# Antibody variants against a Flavobacteriaceae GIY-YIG nuclease family protein

Target sequence: MQSIHHNGPVVQWIAPIAIGGSFKYQHIKMHYVYIIQSKIDNGFYVGETRDLVDRLTRHNTKELNAGITNRKIPWDYFYILKVKNSTVARKIERHIKKMKSRAYIENLRKYPEIATKLIEKYS

Starting antibody Fv: VH: QVQLVQSGAEVKKPGASVKVSCKGSGYSFTWWNTHWVRQAPGQRLEWIGEIDTYDGIPKYNQKFKGRVTLTVDISASTAYMELSSLRSEDTAVYYCAREGVIYFIPFDIWGQGTLVTVSS VL: DVVMTQSPLSLPVTPGEPASISCRSSQSLVSRVGITLLNWYLQKPGQSPQLLIYGASERASGVPDRFSGSGSGTDFTLKISRVEAEDVGVYYCMQTLHDPPTFGQGTKVEIK

Co-folded model of the target and the binder:
């Protein structure tokens, strides 16, 4: 158990210049729209996150996973899209979920230009 | 069409500097980093660095740190690479490339290349 | 820096025959999220490099299905099932997991 707390903003992967034990880098808040695929049934789950490693760990850890993906552990990333902020991420996530189409999800990976169009549409 | 268009060929003397431009069009320029890669005659491709086109913060290959400066002009959707203290071994084709929008793809669109010749 | 080693460096081929290019990295290219950050590029004579394969095995848009990539960890292969005249050029593997990104030496494919 770590006994030291950071009361500042979110710590990012860039080494910061500290001010009073915290740092401020707003452009570091890169966001991702992701699709994971179950190794059990090849089913897909669509989400968004700022931390790809933590999010996949949470999906794959029964103790940490209270959601619908718990029953189909283990999961691997099938697709990851980089976006500027959480607003764009949520819009694209909703778009992909609304399609309700396995074929659409598979096409996202086959045709990278679809991602460019989604980013332009929802920016 | 998504494309990157670079400035024309340059001939320089040793000790001079060169500045190569790379204009992006057909995409949201500030959303994706611009990378720079060079290829000397008969040699492998070599990554020079990248620049965050939103805030202008560069990241350099340590091999070039101190001689290379990466900048952007957001209003012109243009990235620049300046290499100083030129030597004959800096003769190469210099490419810009756009960061891929998909996590797996590092560079998805390349400029046409700019030949920089350094000769006495 | 991560060393990328290609074999062979020169590959003369007869049209219609298969070709295979090997790439080995000095470190694993599997990221912490389970994705392999190994890419293949083709540089045709007089052109800039173009992406063929990303994620070790995924064909880029517009790339014919005669191109395939395979491998994991440190050992990777690019295959061309039936070489065509337009496939000539220099093939490069590239890793982007480790800083700085690094390329292989290139494999020059030419018609014999």

The site combines target strand residues Y77 and Y79 to V83 with helical residues including L52, V53, R109, P112, E113 and I119. CDR-H3 of the heavy chain (HC) pairs with the strand backbone, while CDR-H1 and the light chain (LC) cover the surrounding surface. Numbering is sequential along each chain. All structures and outcomes here come from computation, not experiment. Each variant is built on the best design so far, the incumbent.

## HC Y54 to F, LC S61 to D

Changing HC Y to F at position 54 and LC S to D at position 61 gives far lower predicted affinity. Originally, the tyrosine grazes target H27 and the serine hydrogen-bonds to target E113. The variant cannot be placed reliably. Aspartate may repel E113, but neither mutation is isolated.

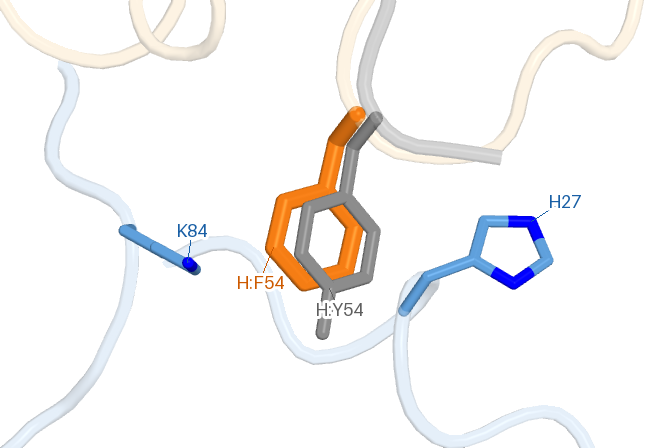
HC Y54 to F, overlaid on the incumbent's pose near target H27 and K84, with the old side chain gray, the new orange and the target blue. The close-ups each come from a single predicted structure, whose polar contacts are dashed; the text goes by what most predictions agree on, which may be fewer bonds.

## HC D55 to S, LC V33 to R

With HC D to S at position 55 and LC V to R at position 33, the variant comes out far behind in the prediction. The aspartate only brushes target H27, whereas the valine nestles against target L52, V53 and Y77. No dependable pose emerges, perhaps because a long, charged arginine suits that hydrophobic patch poorly.

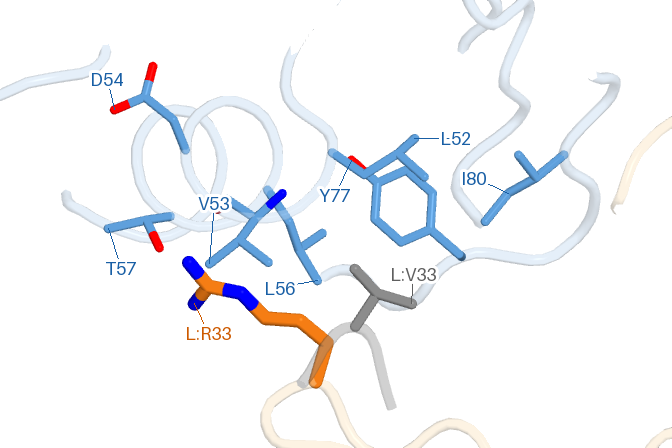
LC V33 to R, overlaid on the incumbent's pose near target L52, V53 and Y77.

## HC V101 to L

HC V to L at position 101 greatly improves the modelled interface and is carried forward. The backbone hydrogen bond with target K82 persists, while packing moves from target L81 and I119 to A115 and I119. Leucine's longer reach may fit the helix better. As the pose shifts, HC T30 gains a backbone hydrogen bond to target K84 and HC W31 meets target N85, although HC I102 leaves target P112.

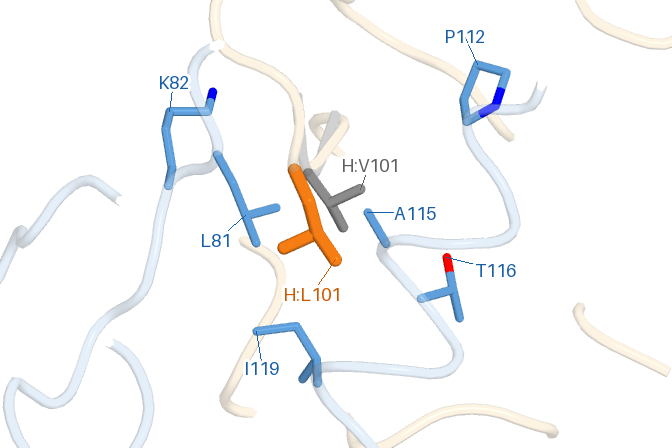
HC V101 to L among target L81, K82, A115 and I119.

## HC I102 to T, LC R32 to G

HC I to T at position 102 with LC R to G at position 32 underperforms in silico. Threonine keeps isoleucine's contact with target Y79, but glycine retains little of arginine's packing against target V53. The pose moves, and HC L101 loses target I119. Reduced nonpolar coverage is a plausible cause.

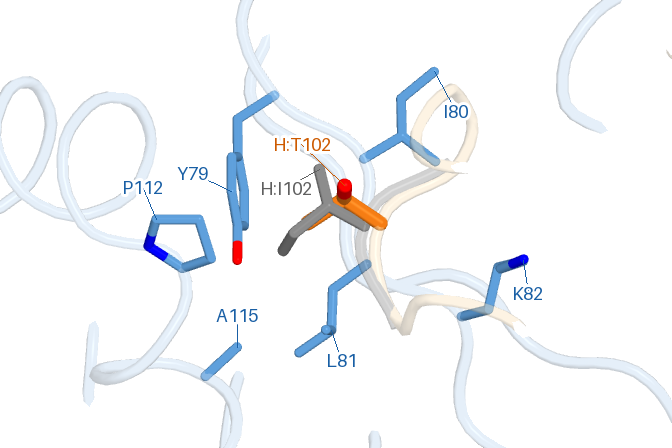
HC I102 to T beside target Y79 and P112.

## HC T30 to K, HC F104 to N

Predicted affinity is higher with HC T to K at position 30 and HC F to N at position 104, making this the incumbent. Lysine preserves the backbone hydrogen bond to target K84. Phenylalanine's contact with target R109 disappears without a stable replacement, and the shifted pose separates HC W32 from target I119. These contacts do not explain the gain.

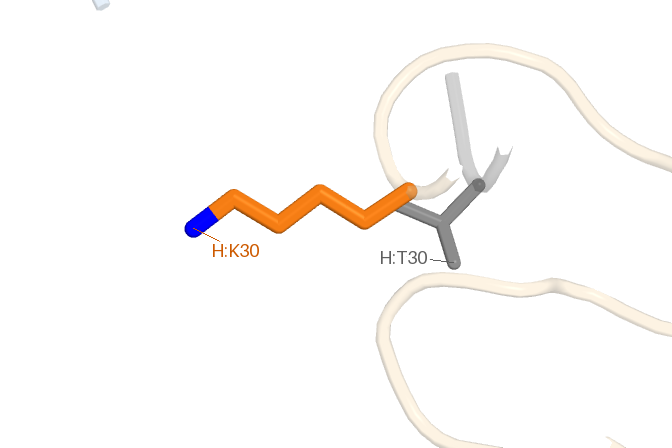
HC T30 to K, with no target residue near enough to draw.

## HC Y103 to Q, LC D99 to Q

The modelled interface deteriorates sharply with HC Y to Q at position 103 and LC D to Q at position 99. In the incumbent, the tyrosine lies against target L52 and I80 and pairs with the I80 backbone, while the aspartate has no lasting contact. The variant's placement is uncertain; losing the aromatic ring is the likelier cause.

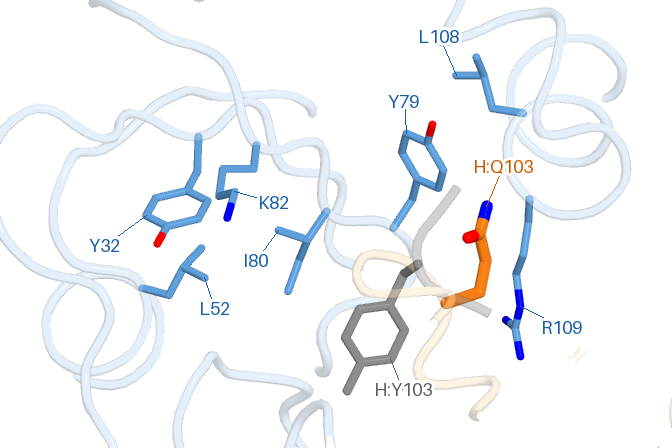
HC Y103 to Q near target Y32, L52 and I80.

## HC K30 to W, HC Y54 to G

Combining HC K to W at position 30 with HC Y to G at position 54 leaves predicted affinity much lower. Tryptophan keeps the backbone bond to target K84. The incumbent's tyrosine rests against K84 and hydrogen-bonds to target N85, whereas glycine scarcely reaches K84. That loss may outweigh new contacts from HC W31 to target S123 and LC I35 to target I80.

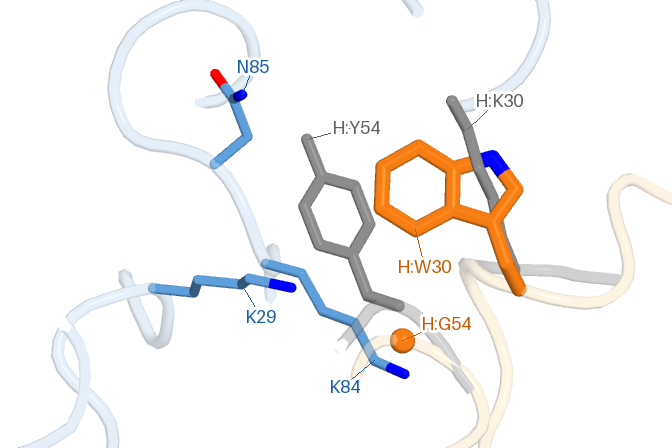
HC Y54 to G and HC K30 to W near target K29, K84 and N85.

## HC T34 to M

HC T to M at position 34 comes out about level in the prediction, so the incumbent stays. Neither side chain consistently touches the target, which fits the lack of effect.

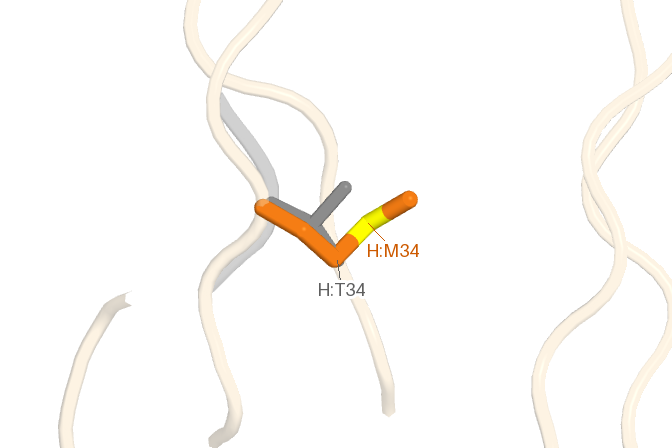
HC T34 to M, with no target residue within drawing range.

## HC P106 to Y, LC D99 to T

HC P to Y at position 106 with LC D to T at position 99 outperforms in silico, and both mutations are kept. Neither position holds a stable target contact before or after. Elsewhere, HC Y103 gains packing with target Y32, HC N104 a backbone hydrogen bond to target K82, and LC I35 packing with target I80. HC I105 loses target P112, and LC V33 loses target V53. The benefit appears indirect, perhaps through altered loop shape.

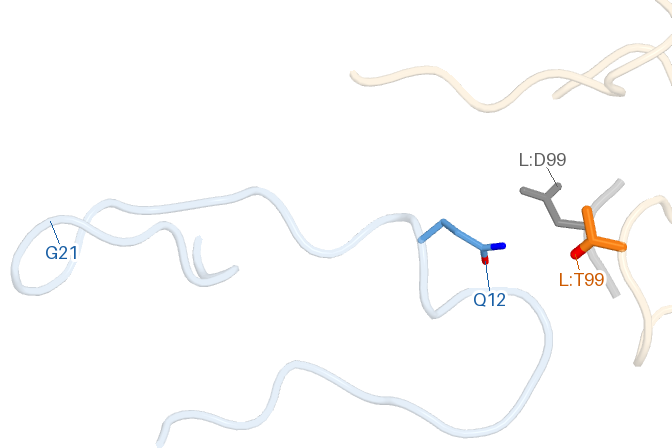
LC D99 to T with target Q12 and G21.

## HC L101 to I, HC N104 to F

The prediction puts HC L to I at position 101 with HC N to F at position 104 far behind. Both retain their backbone bonds to target K82; isoleucine adds packing with target L81, and phenylalanine with target L52. HC Y103 gains a backbone bond to K82 but loses target Y32 and L52, and HC Y54 loses its bond to target N85. Phenylalanine may displace HC Y103, or position 101 may disfavor beta-branched residues such as isoleucine and valine.

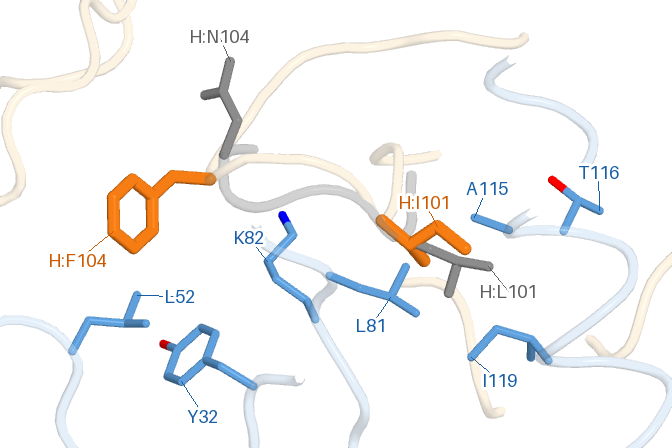
HC L101 to I and HC N104 to F among target L52, L81, K82 and I119.

## HC Y103 to N

On its own, HC Y to N at position 103 underperforms heavily in silico. Tyrosine spans target Y32, L52 and I80, and no trustworthy pose forms without it. A short amide probably cannot cover this hydrophobic surface, consistent with the glutamine variant.

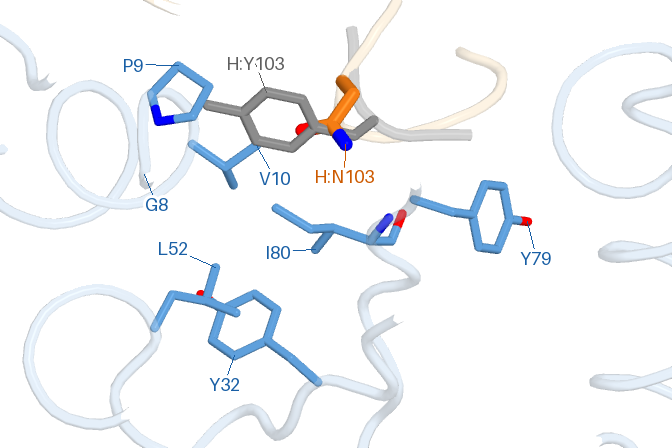
HC Y103 to N near target Y32, L52 and I80.

## HC E99 to L, LC E58 to Q

Predicted affinity is far lower after HC E to L at position 99 and LC E to Q at position 58. The glutamates form salt bridges with target K82 and R109, respectively, and the variant has no reliable placement. Neutralizing both likely removes important attraction, though their shares are unresolved.

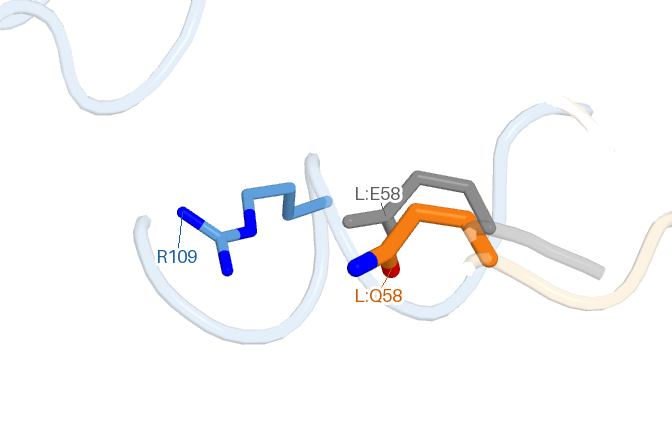
LC E58 to Q, overlaid on the incumbent's pose beside target R109.

## LC L37 to Y

With LC L to Y at position 37, the modelled interface deteriorates. Neither residue engages the target steadily, yet the pose shifts and HC Y103 gains packing with target K82. The contacts leave the decline unexplained.

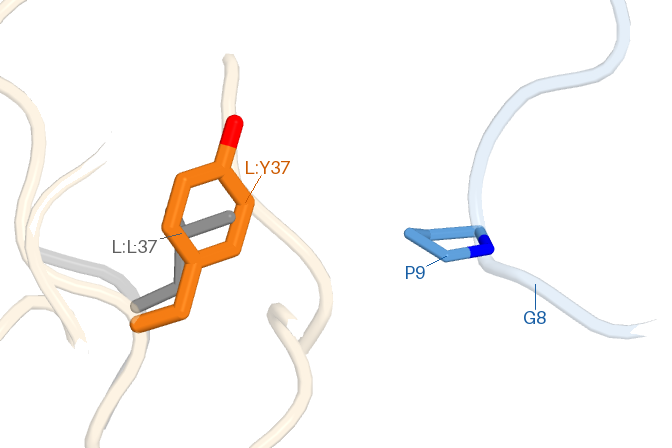
LC L37 to Y with target G8 and P9.

## HC I102 to W, LC Y54 to W

HC I to W at position 102 plus LC Y to W at position 54 falls far behind in the prediction. The HC tryptophan keeps target Y79, adds R109 and P112, and makes a backbone bond to K82. However, LC position 54 loses target P112, HC L101 loses target I119, HC Y103 loses target Y32, and LC I35 loses target I80. The added bulk may unseat the surrounding interface.

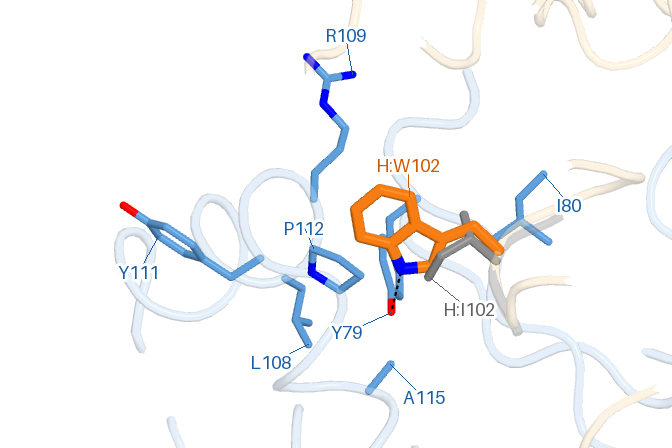
HC I102 to W among target Y79, R109 and P112.

## HC W31 to D, LC S61 to F

Predicted affinity is essentially unchanged by HC W to D at position 31 and LC S to F at position 61, and neither is kept. Tryptophan covers target K84, N85, V88, I119 and S123; aspartate touches I119 and hydrogen-bonds to S123. Phenylalanine replaces serine's hydrogen bond to target E113 with packing, and HC Y54 loses its bond to target N85. Why these losses cost so little is unclear.

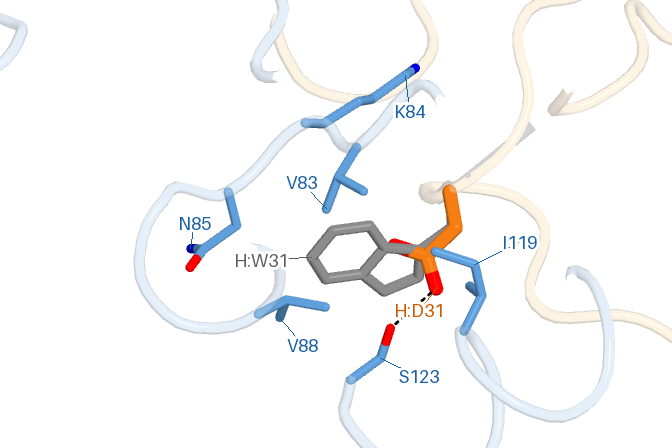
HC W31 to D near target K84, V88, I119 and S123.

## The resulting design and what the target wants

The best design overall: VH: QVQLVQSGAEVKKPGASVKVSCKGSGYSFKWWNTHWVRQAPGQRLEWIGEIDTYDGIPKYNQKFKGRVTLTVDISASTAYMELSSLRSEDTAVYYCAREGLIYNIYFDIWGQGTLVTVSS VL: DVVMTQSPLSLPVTPGEPASISCRSSQSLVSRVGITLLNWYLQKPGQSPQLLIYGASERASGVPDRFSGSGSGTDFTLKISRVEAEDVGVYYCMQTLHTPPTFGQGTKVEIK

It carries HC K30, L101, N104 and Y106 with LC T99. Its predicted affinity is far higher than the start's, and its interface is modelled with confidence.

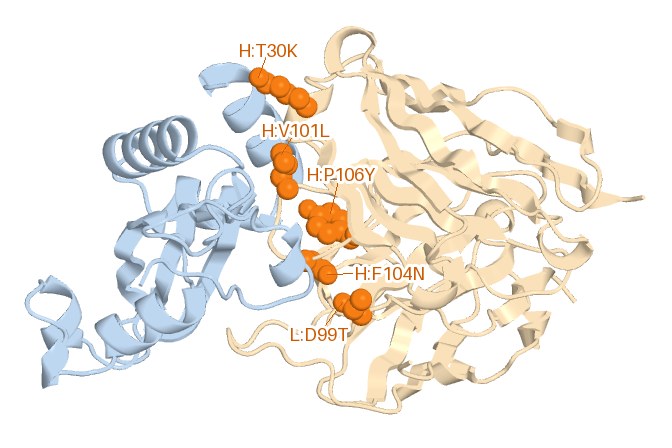
The whole final complex, with the target pale blue, the binder pale orange and side chains that differ from the start as orange spheres.

The predictions favor a CDR-H3 that pairs with the backbone of target I80 and K82. Single mutations give the clearest preferences: leucine at HC 101 against target A115 and I119, and tyrosine at HC 103 across target Y32, L52 and I80.

Paired mutations suggest keeping acidic HC E99 and LC E58 opposite target K82 and R109, HC Y54 beside target K84 and N85, and moderately sized hydrophobic residues at HC 102 and LC 33. HC K30 with N104, and HC Y106 with LC T99, are favored as pairs. HC W31, despite its broad contact, appears replaceable in the one combination tried.

The predictions disfavor amides at HC 103, neutralizing both glutamates, and combinations that put charge on the hydrophobic patch or tryptophans around target P112. Extra contact from a larger side chain is best judged alongside what its neighbors lose.